The target is an STAS/SEC14 domain-containing protein from Rhodospirillales. The structures below are modelled, and every statement about binding rests on a computed estimate of the interface, not on a measurement.

Target sequence: MLEIQPESRGDFLSVCAIGKLTDRDYRKFGPQLDRLVAEHGRVRALIDMTEFEGWTARAAWMDFILGIRHWNDFERCALIGDRSWERASAAAINALSESNIRFFTANQRREAWIWTHEKEAH
Starting binder, an 89-residue minibinder: DEEEEEAIYAFMGALAVLFDKLVAVRELRRRRRRGRASEEDDEEVARLAAEAIEALQEVIEFLREQGDDEGVEVAERMLSDLRSAVDDQ

Backbone model:
Amino acid sequence: MLEIQPESRGDFLSVCAIGKLTDRDYRKFGPQLDRLVAEHGRVRALIDMTEFEGWTARAAWMDFILGIRHWNDFERCALIGDRSWERASAAAINALSESNIRFFTANQRREAWIWTHEKEAH
Amino acid sequence: DEEEEEAIYAFMGALAVLFDKLVAVRELRRRRRRGRASEEDDEEVARLAAEAIEALQEVIEFLREQGDDEGVEVAERMLSDLRSAVDDQ
Repeated sequence: MLEIQPESRGDFLSVCAIGKLTDRDYRKFGPQLDRLVAEHGRVRALIDMTEFEGWTARAAWMDFILGIRHWNDFERCALIGDRSWERASAAAINALSESNIRFFTANQRREAWIWTHEKEAH
Repeated sequence: DEEEEEAIYAFMGALAVLFDKLVAVRELRRRRRRGRASEEDDEEVARLAAEAIEALQEVIEFLREQGDDEGVEVAERMLSDLRSAVDDQ
């Protein structure tokens, strides 16, 4: 399940990824992200993956398509998760290391929040 | 089943490589449209596109094995676009 959290407002999006993500989760979430980007241009995201249990192959494909669609639409994107899932996503994390995406542990949730709300100097 | 899990991890690895190369190509092409491209950028685009083609072929094979015809169609269009970019070299 991809659940948009009540903290979401303006250009800030808070999402929880819960359980095993499916293509249905992305078909539901994708249009919501499209609308937010259309309204605000670039968005700031905090994605809590602490209850994340993996992807189906279809969900991984849909996540990739959504990422390509929005490749330049994120000002900052914080991923929060336990280090145990990091090994399964190591190649994806390394591929994104130069982008506006940072990984945080559950103990660093406050730091992730702060980082997603920081304004870049012009 | 360990073999199936390994195939899924390999697929996700190929997606990560593909994403990285496609974003890099798109950023270099964006510089070209703004009149800031260099000859070194054009050579880099060709190299990145070739790497993306290799990753995309692995992705297509996996999507076919999964029976994801819609995914294959999308991925094959990407492959055609990348090959056109390389052939323009």

## Variant 1: L63Y + D68Y

The baseline is the starting binder. Its Leu63, on helix 2, lies against the target's Trp61, while Asp68, in the loop after that helix, makes only marginal contact with the target's Arg58 and Trp61. Both become tyrosine. The pair is predicted to be strongly harmful, and the baseline stays unchanged. The model gives no reliable placement for the variant, so no new contacts can be read. One plausible factor is that D68Y removes a negative charge near Arg58, but the two mutations are not separated.

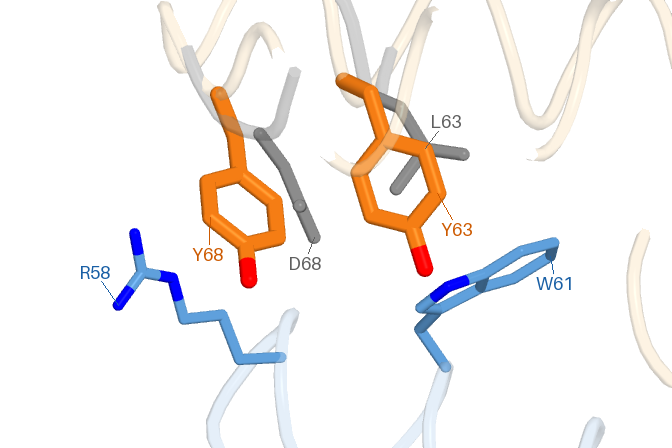
Close-up of L63Y and D68Y laid onto the earlier design's pose, with the old side chains in gray, the new ones in orange and the target's Arg58 and Trp61 in blue. The close-ups each come from a single predicted structure, whose polar contacts are dashed; the discussion ignores those that don't recur across predictions.

## Variant 2: L18F

Leu18 sits on binder helix 1 and packs against the target's Phe64. The mutation replaces it with a larger, aromatic side chain. Binding is predicted to diminish greatly, so leucine is kept. No trustworthy pose comes out of the model. Since both residues are nonpolar, the likelier problem is size: phenylalanine may be too bulky for the space leucine fills.

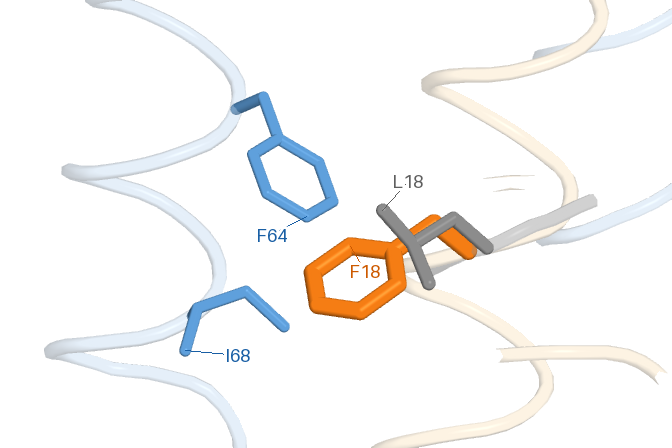
Close-up of L18F laid onto the earlier design's pose, with the target's Phe64 and Ile68.

## Variant 3: A75F

Ala75, on binder helix 3, rests its small side chain against the target's Trp61. Phenylalanine would offer a second aromatic ring there, at the price of much more bulk. This mutation is predicted to be strongly harmful, and Ala75 remains in the baseline. Again the modelled interface is too uncertain to yield contacts. The added volume probably does not fit where alanine sits close to Trp61.

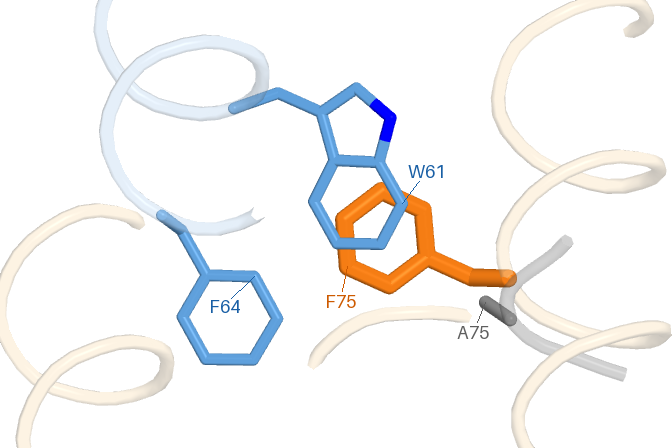
Close-up of A75F laid onto the earlier design's pose, with the target's Trp61 and Phe64.

## Variant 4: F19Y

Phe19, on helix 1, is among the most connected binder residues, touching the target's Phe64, Gly67, Ile68 and Leu96. Tyrosine keeps the ring and adds a hydroxyl group. The mutation is predicted to be helpful, and F19Y enters the baseline. Tyr19 still packs against Phe64, Gly67 and Ile68, but its contact with Leu96 disappears, as does the neighboring contact between the binder's Asp20 and the target's Ala95. The contact changes therefore do not explain the gain; they show only that the ring's main contacts survive.

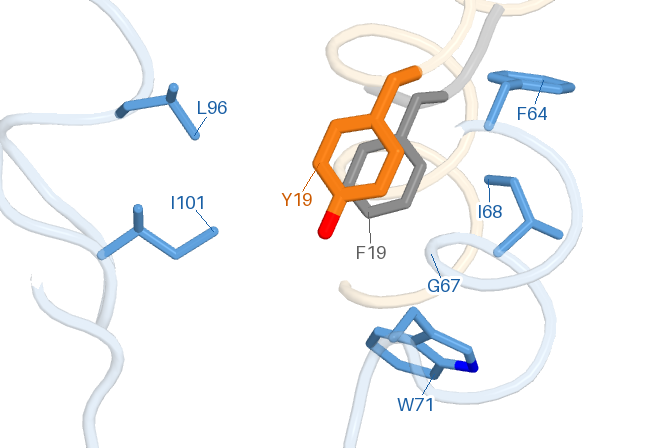
Close-up of F19Y, with the target's Phe64, Gly67, Ile68, Trp71, Leu96 and Ile101.

## Variant 5: L15Q + D20H + L63M

Three binder positions change together. Leu15, on helix 1, packs against the target's Ala60, Trp61 and Phe64. Asp20, on the same helix, lies at the edge of Ala92 and Ala95, and Leu63, on helix 2, covers Trp61. The combination is predicted to diminish binding severely, and none of it is carried forward. With no dependable pose, the new contacts are unknown. L15Q places a polar amide among nonpolar target side chains, which may contribute, but the blame cannot be assigned to one mutation.

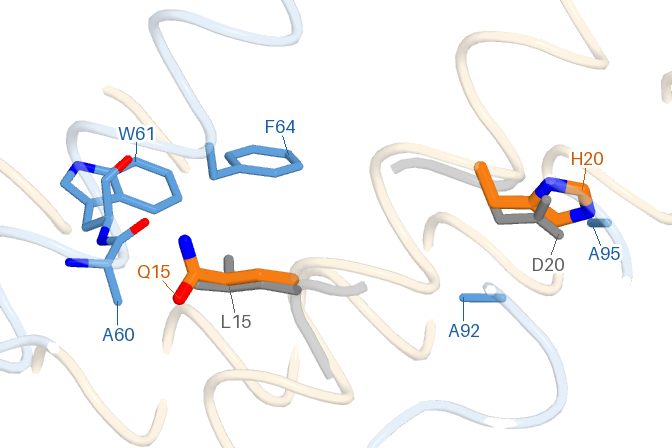
Close-up of L15Q and D20H laid onto the earlier design's pose, with the target's Ala60, Trp61, Phe64, Ala92 and Ala95.

## Variant 6: L63F + V74S

Leu63 on helix 2 and Val74 on helix 3 of the binder both pack against the target's Trp61. One becomes larger and aromatic, the other small and polar. Together they are predicted to be harmless, with binding about level, and the baseline does not change. Phe63 reaches both Ala57 and Trp61, and Ser74 forms a hydrogen bond to Trp61. The binder's Leu56 and Met78 also gain contact with Trp61, and Glu70 gains a salt bridge with Arg58, whereas Phe11 loses Trp61. The new contacts look favorable, yet they bring no predicted gain, and the contacts do not show why.

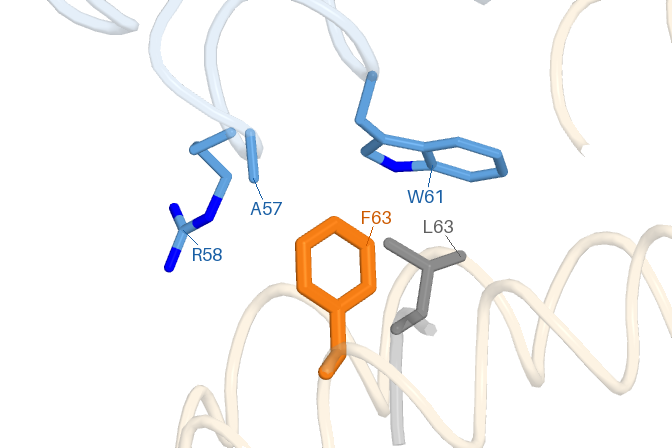
Close-up of L63F, with the target's Ala57, Arg58 and Trp61.

## Variant 7: A75L

Ala75 of helix 3, the small residue against the target's Trp61, is now replaced by leucine, which is bulky but not aromatic. The prediction is a large loss of binding, so alanine stays. The pose is too unsure to interpret. Taken with A75F, this result suggests that size, more than aromatic character, is the difficulty at this position.

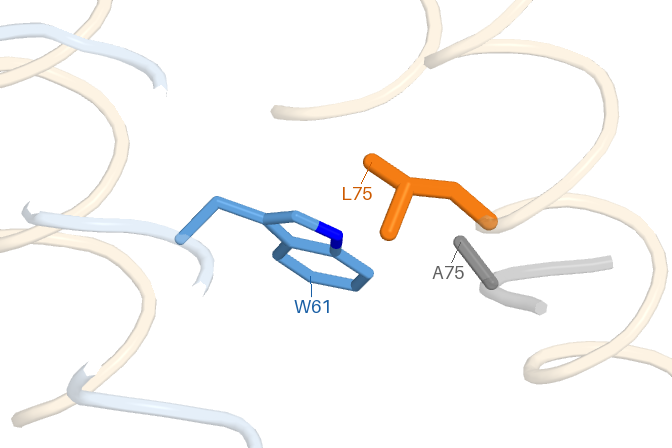
Close-up of A75L laid onto the earlier design's pose, with the target's Trp61.

## Variant 8: V23L

Val23, on helix 1, packs against the target's Trp71. Leucine is also nonpolar but slightly larger. On this baseline the mutation is predicted to be strongly harmful, and Val23 is retained. Here the model does show contacts: Leu23 keeps Trp71 and adds Leu96, while the binder's Gln66 and Asp68 pick up Ala57 and Arg58. What disappears is the hydrogen bond from the binder's Arg26 to the backbone of Ile68. That loss may contribute, though it seems a small change for so large a drop.

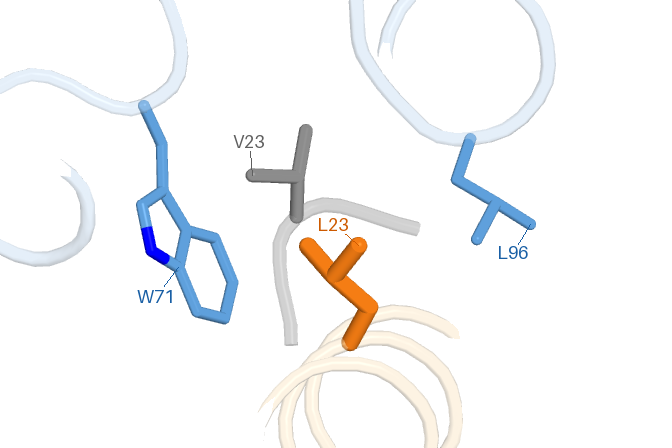
Close-up of V23L, with the target's Trp71 and Leu96.

## Variant 9: D20I + E27K

Both mutations fall on helix 1. Asp20 still makes only slight contact with the target's Ala92 and Ala95, and Glu27 packs against Trp71. Isoleucine and lysine take their places. The pair is predicted to boost binding, and both mutations join the baseline. Ile20 now packs against Leu96, and Lys27 lies against Glu98. A nonpolar residue beside leucine and a positive charge beside a glutamate are both sensible matches, but how much each contributes is not resolved.

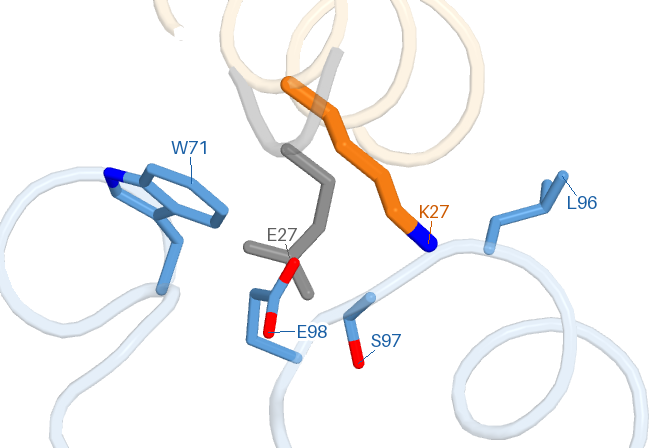
Close-up of E27K, with the target's Trp71, Leu96, Ser97 and Glu98.

## Variant 10: F11D

Phe11, near the start of helix 1, packs against the target's Ala57 and Trp61. Aspartate is smaller and negatively charged. The mutation is predicted to be very harmful, and Phe11 stays. No reliable arrangement of the interface is obtained. A charged group is likely a poor substitute for an aromatic ring against this largely nonpolar patch.

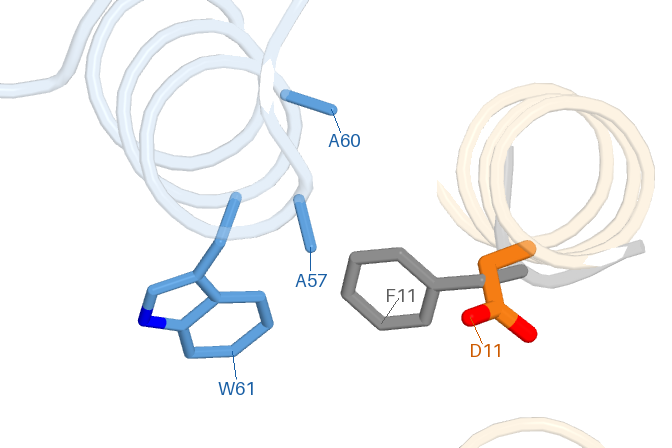
Close-up of F11D laid onto the earlier design's pose, with the target's Ala57, Ala60 and Trp61.

## Variant 11: R26L

Arg26, on helix 1, makes a hydrogen bond to the backbone of the target's Ile68 and packs against Trp71. Leucine cannot form that bond through its side chain. The mutation is predicted to be harmless, leaving binding roughly where it was, and it is not adopted. Leu26 keeps the contact with Trp71. Nonpolar packing may roughly offset the lost hydrogen bond.

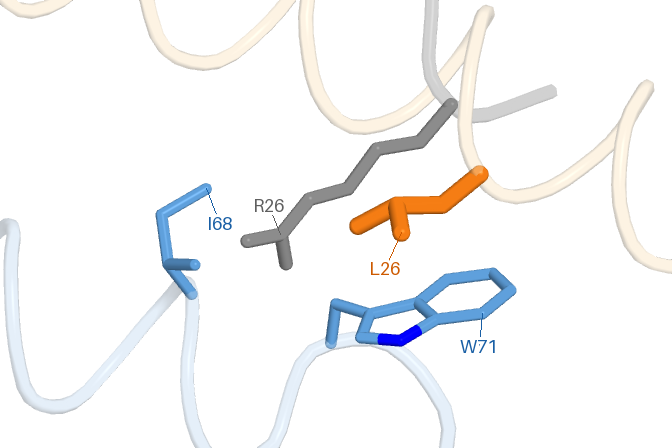
Close-up of R26L, with the target's Ile68 and Trp71.

## Variant 12: F11K + K27W + A75L

Phe11 packs against the target's Ala57 and Trp61, Lys27 lies against Glu98, and Ala75 lightly touches Trp61. The three binder residues change to lysine, tryptophan and leucine. This variant is predicted to diminish binding heavily, and the baseline is kept. Its pose cannot be trusted. A75L is also harmful alone in an earlier baseline, so it may well weigh here, but the shares of F11K and K27W remain unknown.

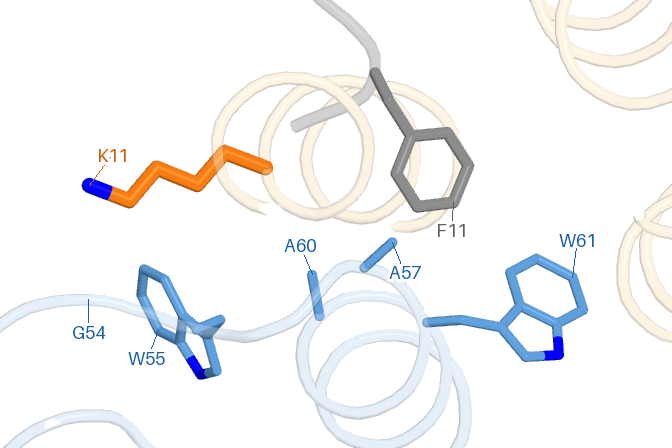
Close-up of F11K laid onto the earlier design's pose, with the target's Gly54, Trp55, Ala57, Ala60 and Trp61.

## Variant 13: F11Y + V23L + L63F

Before the change, Phe11 packs against the target's Ala57 and Trp61, Val23 against Trp71 and Ser97, and Leu63 against Trp61. The combination is predicted to be helpful, and all three mutations enter the baseline. Tyr11 hydrogen-bonds to the backbone of Ala57 while still packing on that residue. Leu23 touches Trp71, Ile93 and Leu96, and Phe63 stays on Trp61. Elsewhere, the binder's Lys27 gains a hydrogen bond to the backbone of Ala95 and contact with Leu96, and Arg34 forms a salt bridge with Glu98. Added polar and nonpolar contacts may both matter; no single mutation can claim the gain.

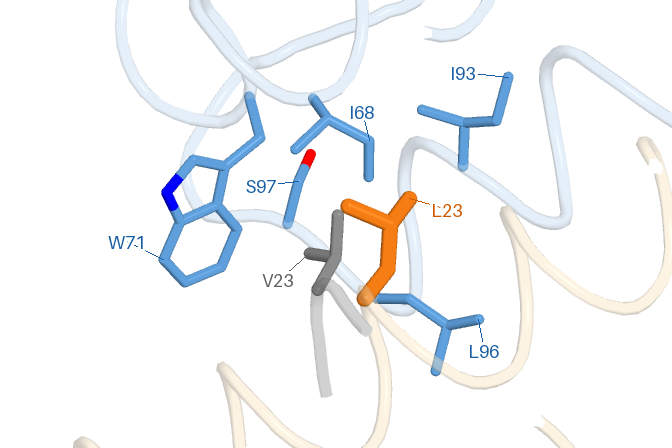
Close-up of V23L, with the target's Ile68, Trp71, Ile93, Leu96 and Ser97.

## Variant 14: Y19N + V59A

Tyr19, on helix 1, packs against the target's Phe64, Gly67, Ile68 and Ile93, and Val59, on helix 2, against Trp61. Asparagine and alanine replace them. Binding is predicted to fall sharply, and both original residues remain. The model offers no credible pose. Both mutations remove nonpolar bulk, and Y19N also removes an aromatic ring, which fits the loss without showing which change matters more.

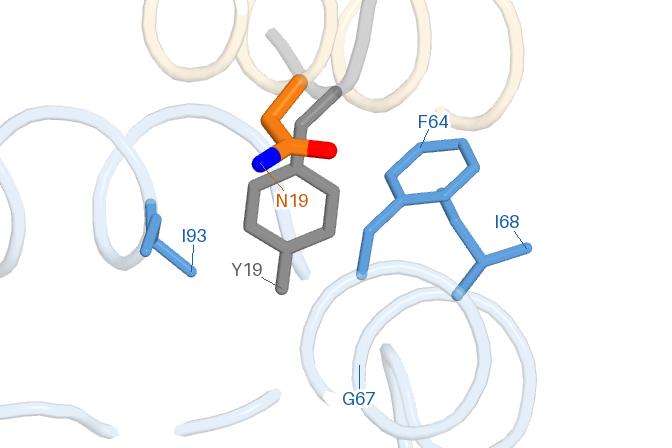
Close-up of Y19N laid onto the earlier design's pose, with the target's Phe64, Gly67, Ile68 and Ile93.

## Variant 15: R26L

The mutation at Arg26 returns, now with Leu23 on the same helix. As before, Arg26 hydrogen-bonds to the backbone of the target's Ile68 and packs against Trp71. This time R26L is predicted to be helpful, and it is carried forward. Leu26 packs against both Ile68 and Trp71, Leu23 also reaches Ile68, and the binder's Leu56 gains Trp61. The broader nonpolar contact around Ile68 may outweigh the lost hydrogen bond in this context.

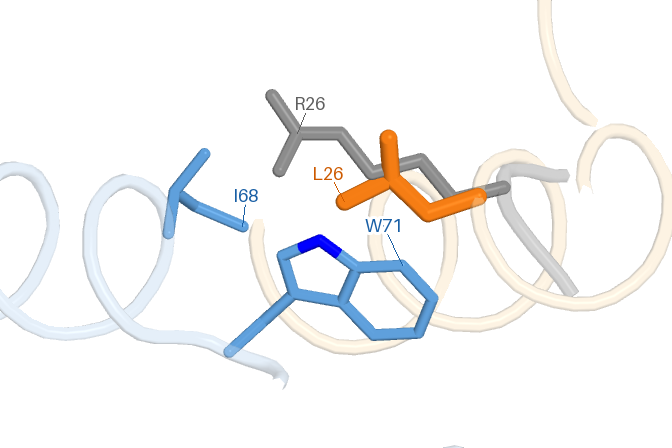
Close-up of R26L, with the target's Ile68 and Trp71.

## Variant 16: F62Y

Phe62, on helix 2, packs against the target's Ala57. Tyrosine preserves the ring and adds a hydroxyl. The mutation is predicted to be strongly harmful, and Phe62 is kept. No firm pose is available to show why. The polar hydroxyl may be poorly accommodated beside Ala57.

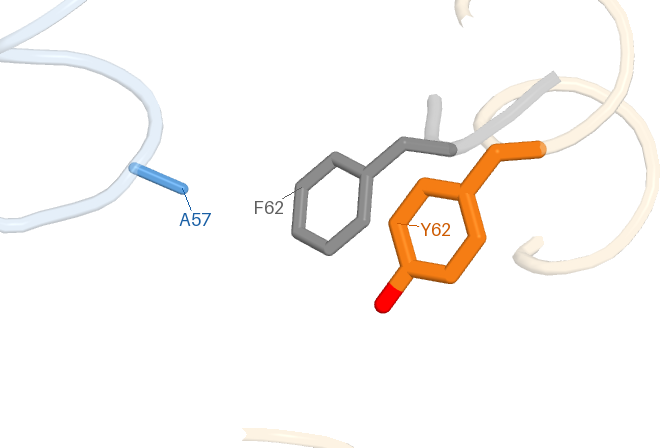
Close-up of F62Y laid onto the earlier design's pose, with the target's Ala57.

## The final design and what the target favors

The best design overall is the baseline left by variant 15. It carries F11Y, F19Y, D20I, V23L, R26L, E27K and L63F, and is predicted to bind far better than the starting binder.

Final binder: DEEEEEAIYAYMGALAVLYIKLLAVLKLRRRRRRGRASEEDDEEVARLAAEAIEALQEVIEFFREQGDDEGVEVAERMLSDLRSAVDDQ

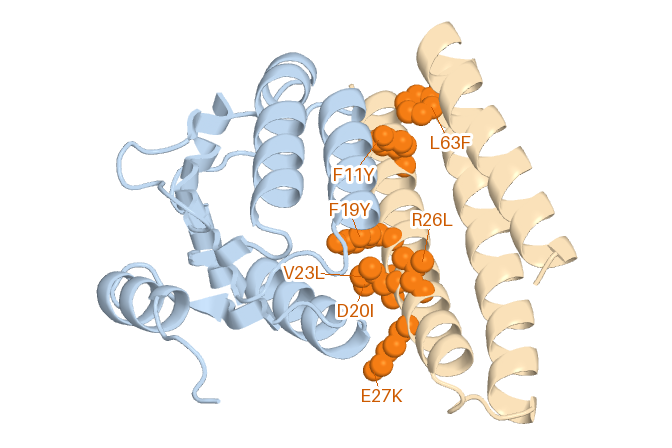
The whole final complex, with the target in pale blue, the binder in pale orange and the side chains that differ from the start as orange spheres.

The predictions favor a binder whose first helix presents a mostly nonpolar face to the target's Phe64, Ile68, Trp71 and Leu96. Position 19 suits an aromatic residue, with tyrosine preferred to phenylalanine, and position 18 favors leucine over phenylalanine. Leucine at 23 and 26 appears to depend on its surroundings: V23L is harmful alone but part of a helpful combination, and R26L moves from neutral to helpful once that combination is in place.

Around the target's Trp61 and Ala57, helices 2 and 3 need close nonpolar packing. Position 75 should stay small, and position 62 should stay phenylalanine. Phenylalanine at 63 is tolerated in combinations. Position 11 accepts tyrosine within a combination, whereas aspartate there is harmful.

Charge belongs at the rim. In the final model, the binder's Arg30 and Arg34 pair with the target's Glu98, and Asp68 and Glu70 pair with Arg58, Glu70 also reaching Arg27. Lysine at 27 fits near Glu98, although its benefit is not separated from that of D20I. The changes to avoid are extra bulk at 18 or 75 and a negative charge at 11; polar replacements at 15 and 19 are also suspect, though they were tried only alongside other mutations.